# Side-chain swaps in a minibinder against hydrogenase maturation protease

The target is a hydrogenase maturation protease from Thermoplasmata.

Target sequence: MKTIILGVGNQILGDDGVGIHIANELKKHIHQSEVTIEEAITGGMNLLDLILGYDKAIIIDAVKTEHGKDGEVKRIPLHDFSTMHSCNPHDVSLSEAIEMAKKMGETRIPREIVIIGILKEITI

Starting binder: NNMTPREQLVKKVRDLGKATKVKHDAAEVLVAANPPGSPRQRTLKKKATFLRSMVRLYELTGEALA

Predicted complex (target, then binder):
């Protein structure tokens, strides 16, 4: 089972990029041919491009919140996923990109997509 | 060792979580050793919160890999 672990972040937005930090730590300790660990600073269409061809994608990213506890970590449903690392307000979400790709006949979308979100306060 | 490569991967991720938990617990001891609301305590609380998030990230990542 071909798996990608994708750490998402954007150091320019003033966060430590915890997804990128996890990816870097995993790279130091994980040397399995079936698992790819990558870093990404990107939005929905580019996220889709990075996970195509894998059986499973695990995406670690910061999620904007006004109502959660800063630093809380939980699994996020794909349709609820909104990355805080997109700088383009016109970027589609990953779920929207998947919907568009399916309509265009894309067959390489992972069968399993797991999103692990780190809640970040956006009012400061 | 009879573990599959996948099981070995999951164990490695969980071991990273355990090591991070040790660092988190040490940071919490330092938080408690400082006056409430002091600048040093606030910095230590941010470190402890970050480490707790890391522990949880490793836990969920291990579950997702399993």
């Amino acid at each position: 089972m071909k798996t990608i672990i994708l750490g998402v972040g954007n150091q320019i937005l003033g966060d430590d990029g915890v997804g990128i930090h996890i990816a870097n730590e995993l790279k130091k300790h994980i040397h399995q041919s079936e698992v790819t660990i990558e870093e990404a600073i990107t939005g929905g269409m580019n996220l889709l491009d990075l996970i195509l061809g894998y059986d499973k994608a695990i995406i670690i990213d910061a999620v904007k919140t006004e109502h959660g506890k800063d630093g809380e970590v939980k699994r996020i449903p794909l349709h609820d996923f909104s990355t805080m690392h997109s700088c383009n307000p016109h970027d589609v979400s990953l779920s929207e990109a998947i919907e568009m790709a399916k309509k265009m006949g894309e067959t390489r979308i992972p069968r399993e997509i797991v999103i692990i979100g780190i809640l970040k306060e956006i009012t400061i | 060792n009879n573990m599959t490569p996948r099981e070995q991967l999951v164990k490695k991720v969980r071991d990273l979580g355990k090591a991070t938990k040790v660092k988190h617990d040490a940071a919490e001891v330092l938080v408690a050793a400082n006056p409430p609301g002091s600048p040093r305590q606030r910095t230590l609380k941010k470190k402890a919160t970050f480490l707790r998030s890391m522990v949880r990230l490793y836990e969920l990542t291990g579950e997702a890999l399993a």

No experiments stand behind these structures and binding outcomes; all are computed predictions.

## From the target's I30 loop to its D16 loop

Q: Is the binder swap K12R affinity-enhancing, affinity-reducing or affinity-neutral?

A: Affinity-neutral, by prediction. On binder helix 1, lysine rests against target I30, whereas arginine hydrogen-bonds to the backbone of target H29. A few contacts elsewhere fade, and K12 stays.

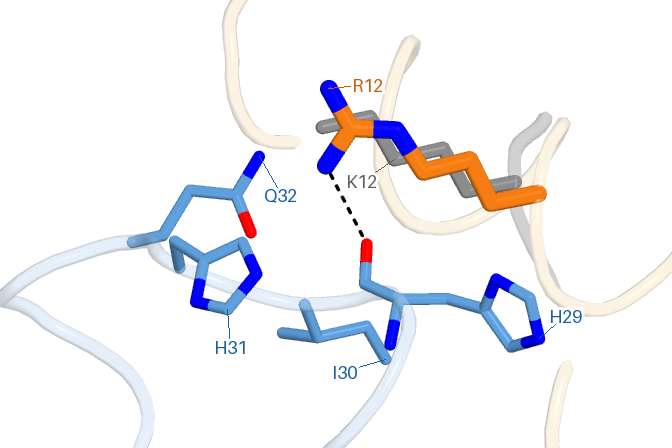
K12R beside target H29, I30, H31 and Q32, with the old side chain gray, the new one orange and target residues blue. Each close-up shows one of several predicted models, with close polar atoms joined by dashes; the description keeps to bonds found in a majority of the models.

Q: Is the A64R mutant predicted to strengthen or weaken binding?

A: Predicted to weaken it greatly. On binder helix 2, alanine nestles against target I58 and V114. Arginine keeps the backbone hydrogen bond to target K56 and adds a salt bridge to target E112, but loses I58 and approaches the target's positive R75. Bulk and charge repulsion probably outweigh the new pairing.

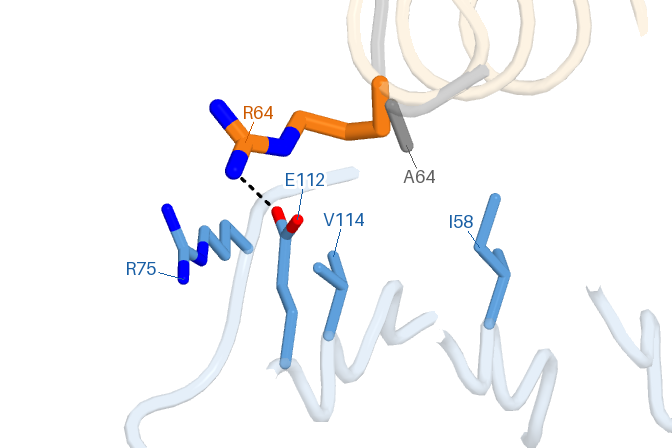
A64R with target I58, R75, E112 and V114.

Q: If the best design so far acquires T61V, which way does binding move?

A: Probably nowhere; the prediction stays flat. Threonine on helix 2 only grazes a hydrophobic patch. Valine replaces its hydroxyl with a methyl and sits more firmly against target I60 and I116, without evident benefit.

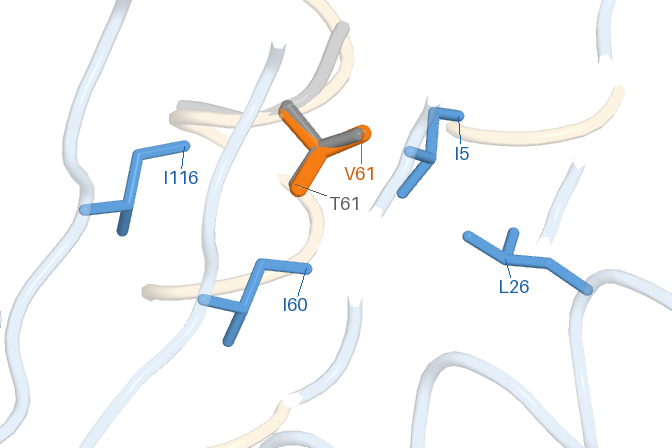
T61V with target I5, L26, I60 and I116.

Q: What happens to binding in the F50R mutant?

A: It is expected to go up. Phenylalanine on helix 2 lies against target V18 and H21. Arginine keeps the V18 contact and reaches target D16, forming a salt bridge and a hydrogen bond to its backbone. A long, positive side chain seems to suit this acidic loop. F50R is carried forward.

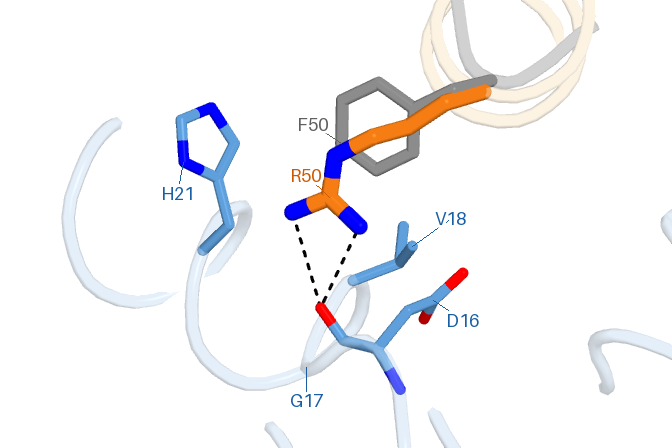
F50R with target D16, G17, V18 and H21.

## The target's N-terminal strand and its surroundings

Q: Where does R6H belong: stronger binder, weaker binder or no change?

A: No change, as modelled. Arginine on helix 1 hydrogen-bonds to target T3 and the backbone of target M1. Histidine gives up those bonds and merely brushes target Q32, which suggests they contribute little.

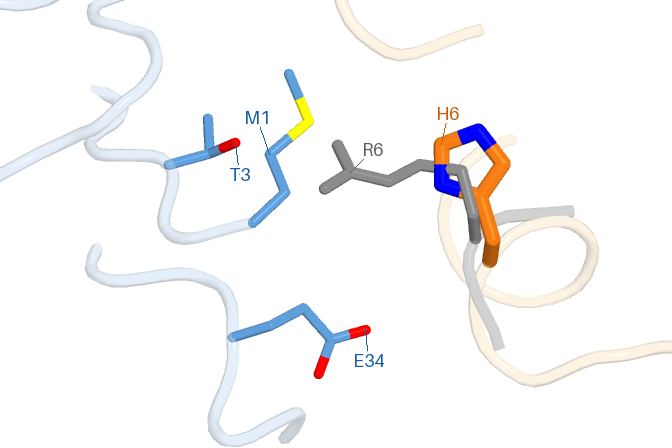
R6H with target M1, T3 and E34.

Q: With R6N, is binding tightened or loosened?

A: Seemingly neither, in the prediction. The shorter asparagine also loses the bonds to target M1 and T3, and finds no lasting partner. Binder R6 stays, though its contacts appear dispensable.

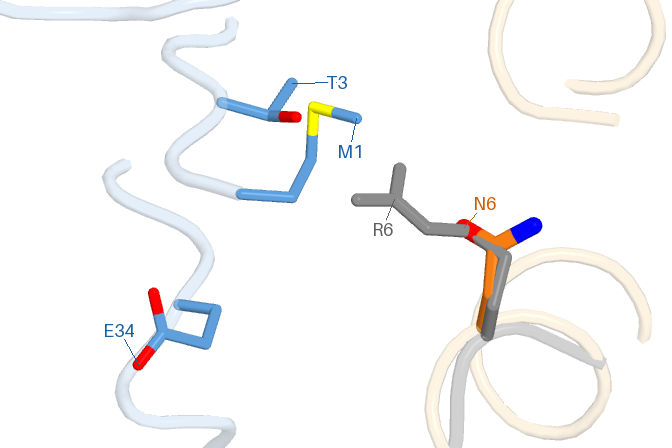
R6N with target M1, T3 and E34.

Q: Does Y58A enhance affinity, reduce it or leave it alone?

A: It sharply reduces predicted affinity. Tyrosine on helix 2 covers I22 and L26 of the target's helix, while alanine scarcely reaches I22. Binder M54 also loses its hold on I22 as nearby contacts shift. The ring probably both buries hydrophobic surface and supports its neighbours.

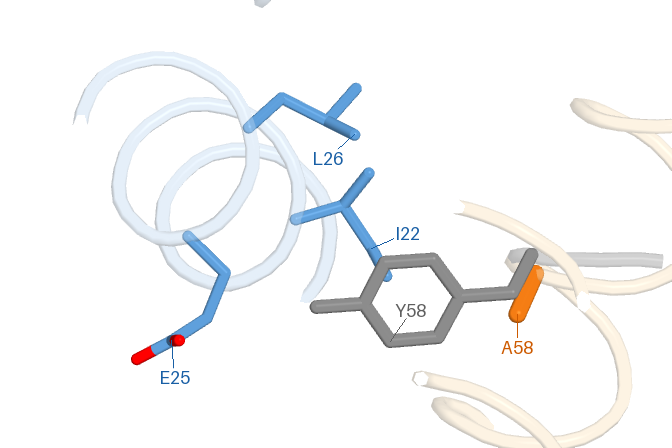
Y58A with target I22, E25 and L26.

Q: Is L65T predicted to strengthen or weaken binding?

A: Neither; predicted binding stays about the same. Leucine at the end of helix 2 leans on target I5 and I58, which the smaller, more polar threonine only skims. This hydrophobic contact apparently matters little.

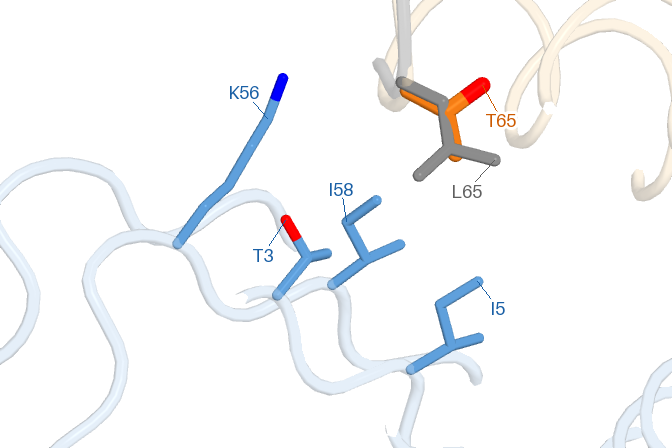
L65T with target T3, I5, K56 and I58.

Q: Suppose the best design so far takes on T20V. Where does binding go?

A: Computed binding stays level. Neither threonine nor valine at this helix 1 position makes a persistent contact with the target, so the added hydrophobicity has no obvious partner.

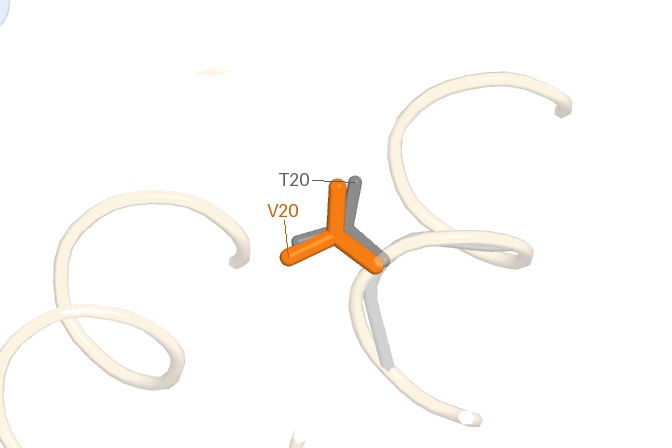
T20V, with no target residue close enough to be drawn.

Q: What becomes of binding with R6F?

A: It is predicted to go down. Phenylalanine replaces the hydrogen bonds to target M1 and T3 with nonpolar contact against M1. Histidine and asparagine lose the same bonds harmlessly, so that loss alone cannot explain the drop. A large hydrophobic ring may be a poor match for this partly polar edge.

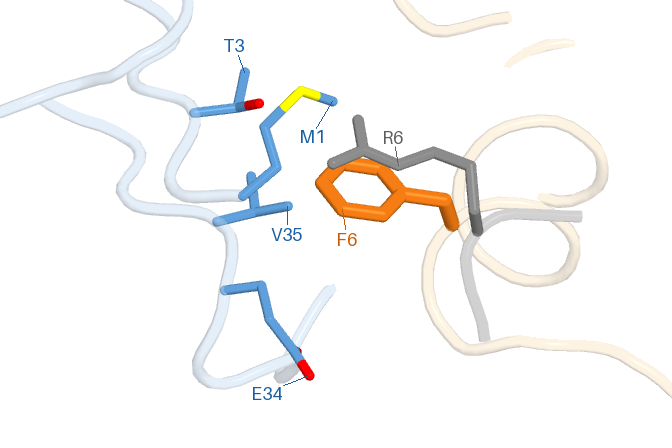
R6F with target M1, T3, E34 and V35.

## The target's V73 strand, I22 helix and adjoining loop

Q: Does R56F sort as a stronger binder, a weaker binder or no change?

A: No change is predicted. Arginine and phenylalanine on helix 2 both lie against target V73. Either the arginine's carbon chain or a ring seems able to supply this contact.

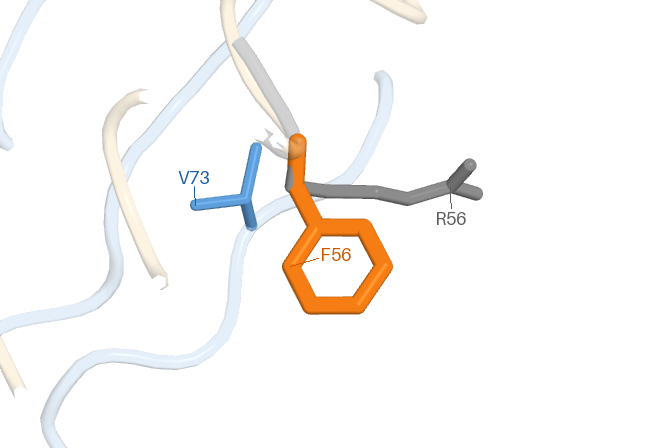
R56F with target V73.

Q: Does L16M tighten or loosen binding?

A: Neither, by the look of the model. Leucine on helix 1 meets target L26 and H29. The similarly hydrophobic but more flexible methionine keeps those contacts and extends to target E25, to no clear advantage.

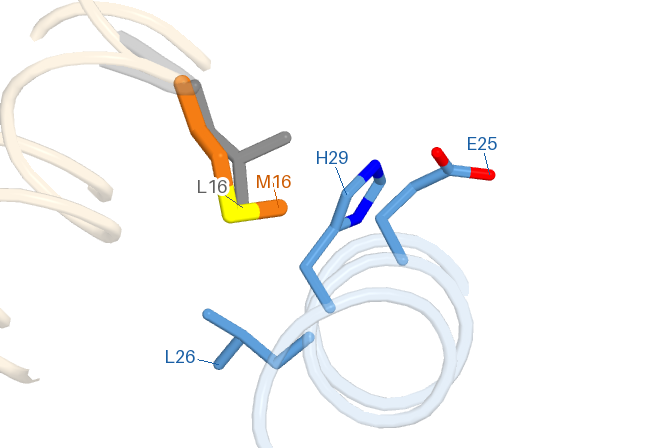
L16M with target E25, L26 and H29.

Q: Is L57V affinity-enhancing, affinity-reducing or affinity-neutral?

A: Affinity-enhancing, as computed. Leucine on helix 2 sits in a hydrophobic pocket of target V18, I22, I60, V73 and I118. Valine gives up V18 and gains target I116, while binder M54 takes over the V18 contact from binder R50. The compact, beta-branched side chain may let the helix seat better. L57V is carried forward alongside F50R.

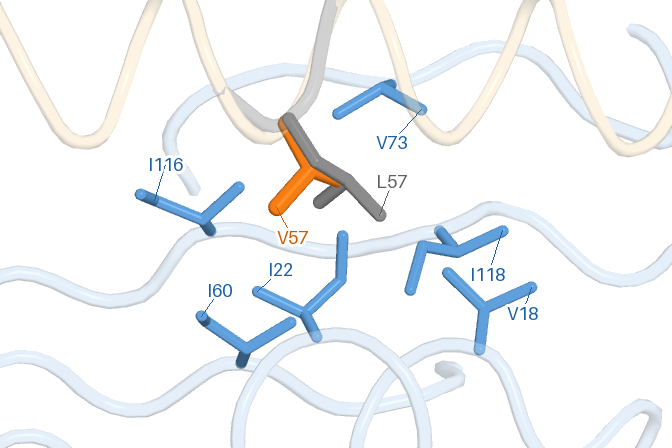
L57V with target V18, I22, I60, V73, I116 and I118.

Q: Is the Y58R mutant expected to strengthen or weaken binding?

A: Expected to weaken it severely. Arginine trades tyrosine's contact with target I22 for a salt bridge to target E25, and binder M54 loses target V18. As with alanine, the likely cost is the missing ring, and a charge pair does not make up for it.

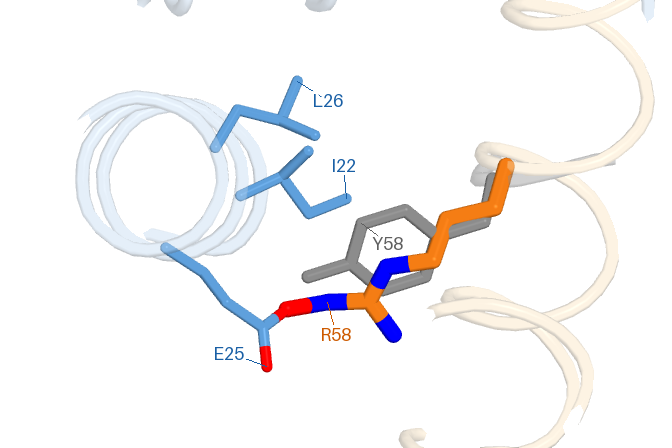
Y58R with target I22, E25 and L26.

Q: If the best design so far acquires V57I, which direction does binding take?

A: Most likely none; predicted binding holds steady. Isoleucine touches the same target residues as valine: I22, I60, V73, I116 and I118. Binder R50 recovers a salt bridge to target D16 and takes target V18 back from binder M54. Both side chains are beta-branched, so shape may matter more than size here. V57 stays.

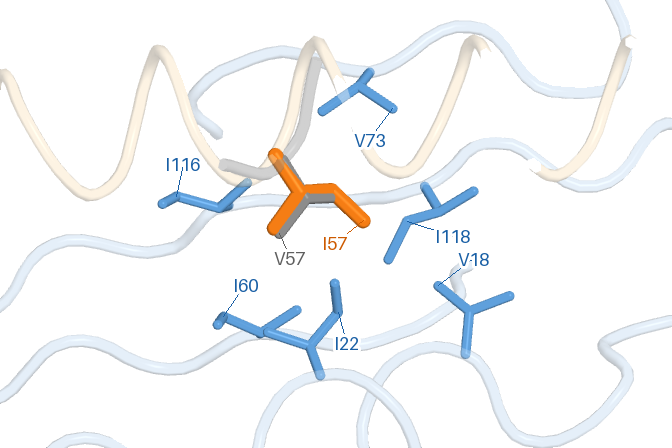
V57I with target V18, I22, I60, V73, I116 and I118.

Q: What happens to binding in the T61I mutant?

A: It is predicted to stay put. Isoleucine firms up threonine's glancing contact with target I60, while binder L60 slips off target V73. As with valine, a more hydrophobic residue here brings no net gain.

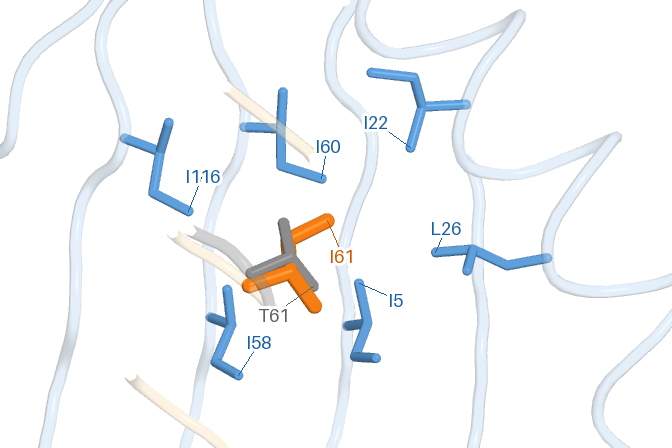
T61I with target I5, I22, L26, I58, I60 and I116.

Q: Which bin fits M54I: stronger binder, weaker binder or no change?

A: No change, according to the prediction. Methionine and isoleucine on helix 2 both fit against target V18, H21 and I22, so this patch seems to accept either hydrophobic shape.

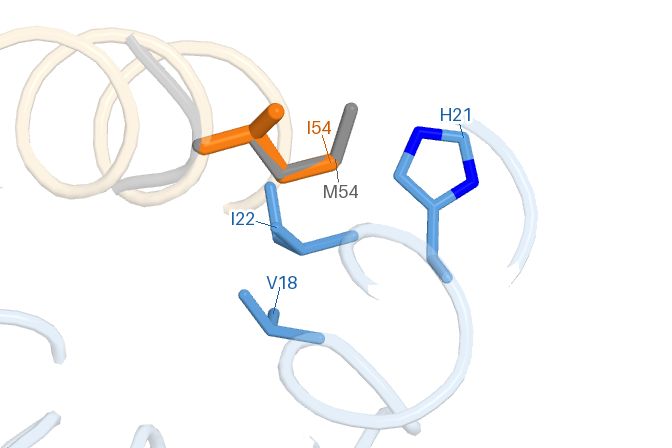
M54I with target V18, H21 and I22.

Q: With Q8K, is binding tightened or loosened?

A: Seemingly neither, as modelled. Glutamine on helix 1 just reaches target Q32, and lysine finds no stable contact, so little is lost or gained.

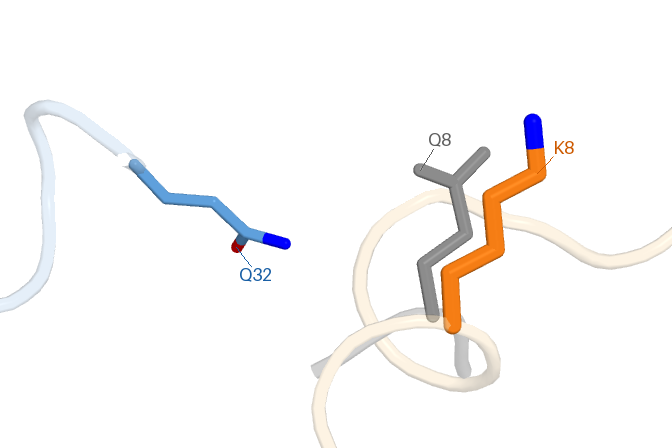
Q8K with target Q32.

## The interface as a whole

The best design overall carries F50R and L57V, and is predicted to bind far better than the start, with a confidently modelled interface.

Final binder: NNMTPREQLVKKVRDLGKATKVKHDAAEVLVAANPPGSPRQRTLKKKATRLRSMVRVYELTGEALA

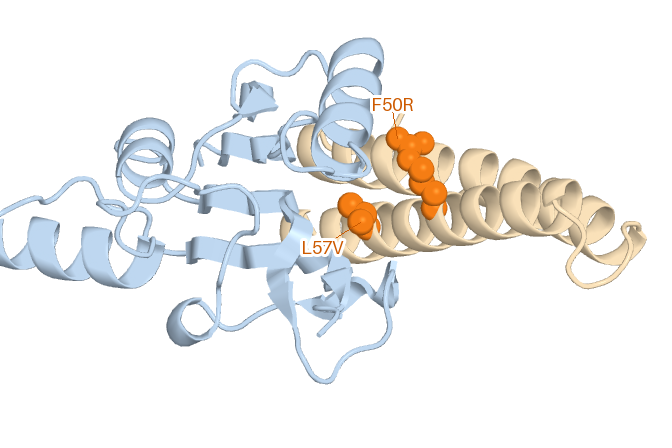
The final complex, with the target pale blue, the binder pale orange and the changed side chains, R50 and V57, as orange spheres.

The predictions favor a binder whose helix 2 lays hydrophobic side chains between the target's helix and strands. They prefer valine or isoleucine at binder position 57, among target I22, I60, V73, I116 and I118, and tyrosine at 58, over target I22. Flanking this core, they favor arginine at 50, facing target D16, and a small alanine at 64, against target I58 and V114. Methionine and isoleucine serve equally at 54. Binder L9 and L60 also line the interface but are untested.

Binder positions 8, 12, 16, 20, 56, 61 and 65 tolerate the swaps tried, and position 6 accepts polar replacements. The predictions argue against phenylalanine at 6, alanine or arginine at 58, and arginine at 64. On this target, a new salt bridge appears useful at the D16 loop, but not where it displaces close hydrophobic packing on target I22 or I58.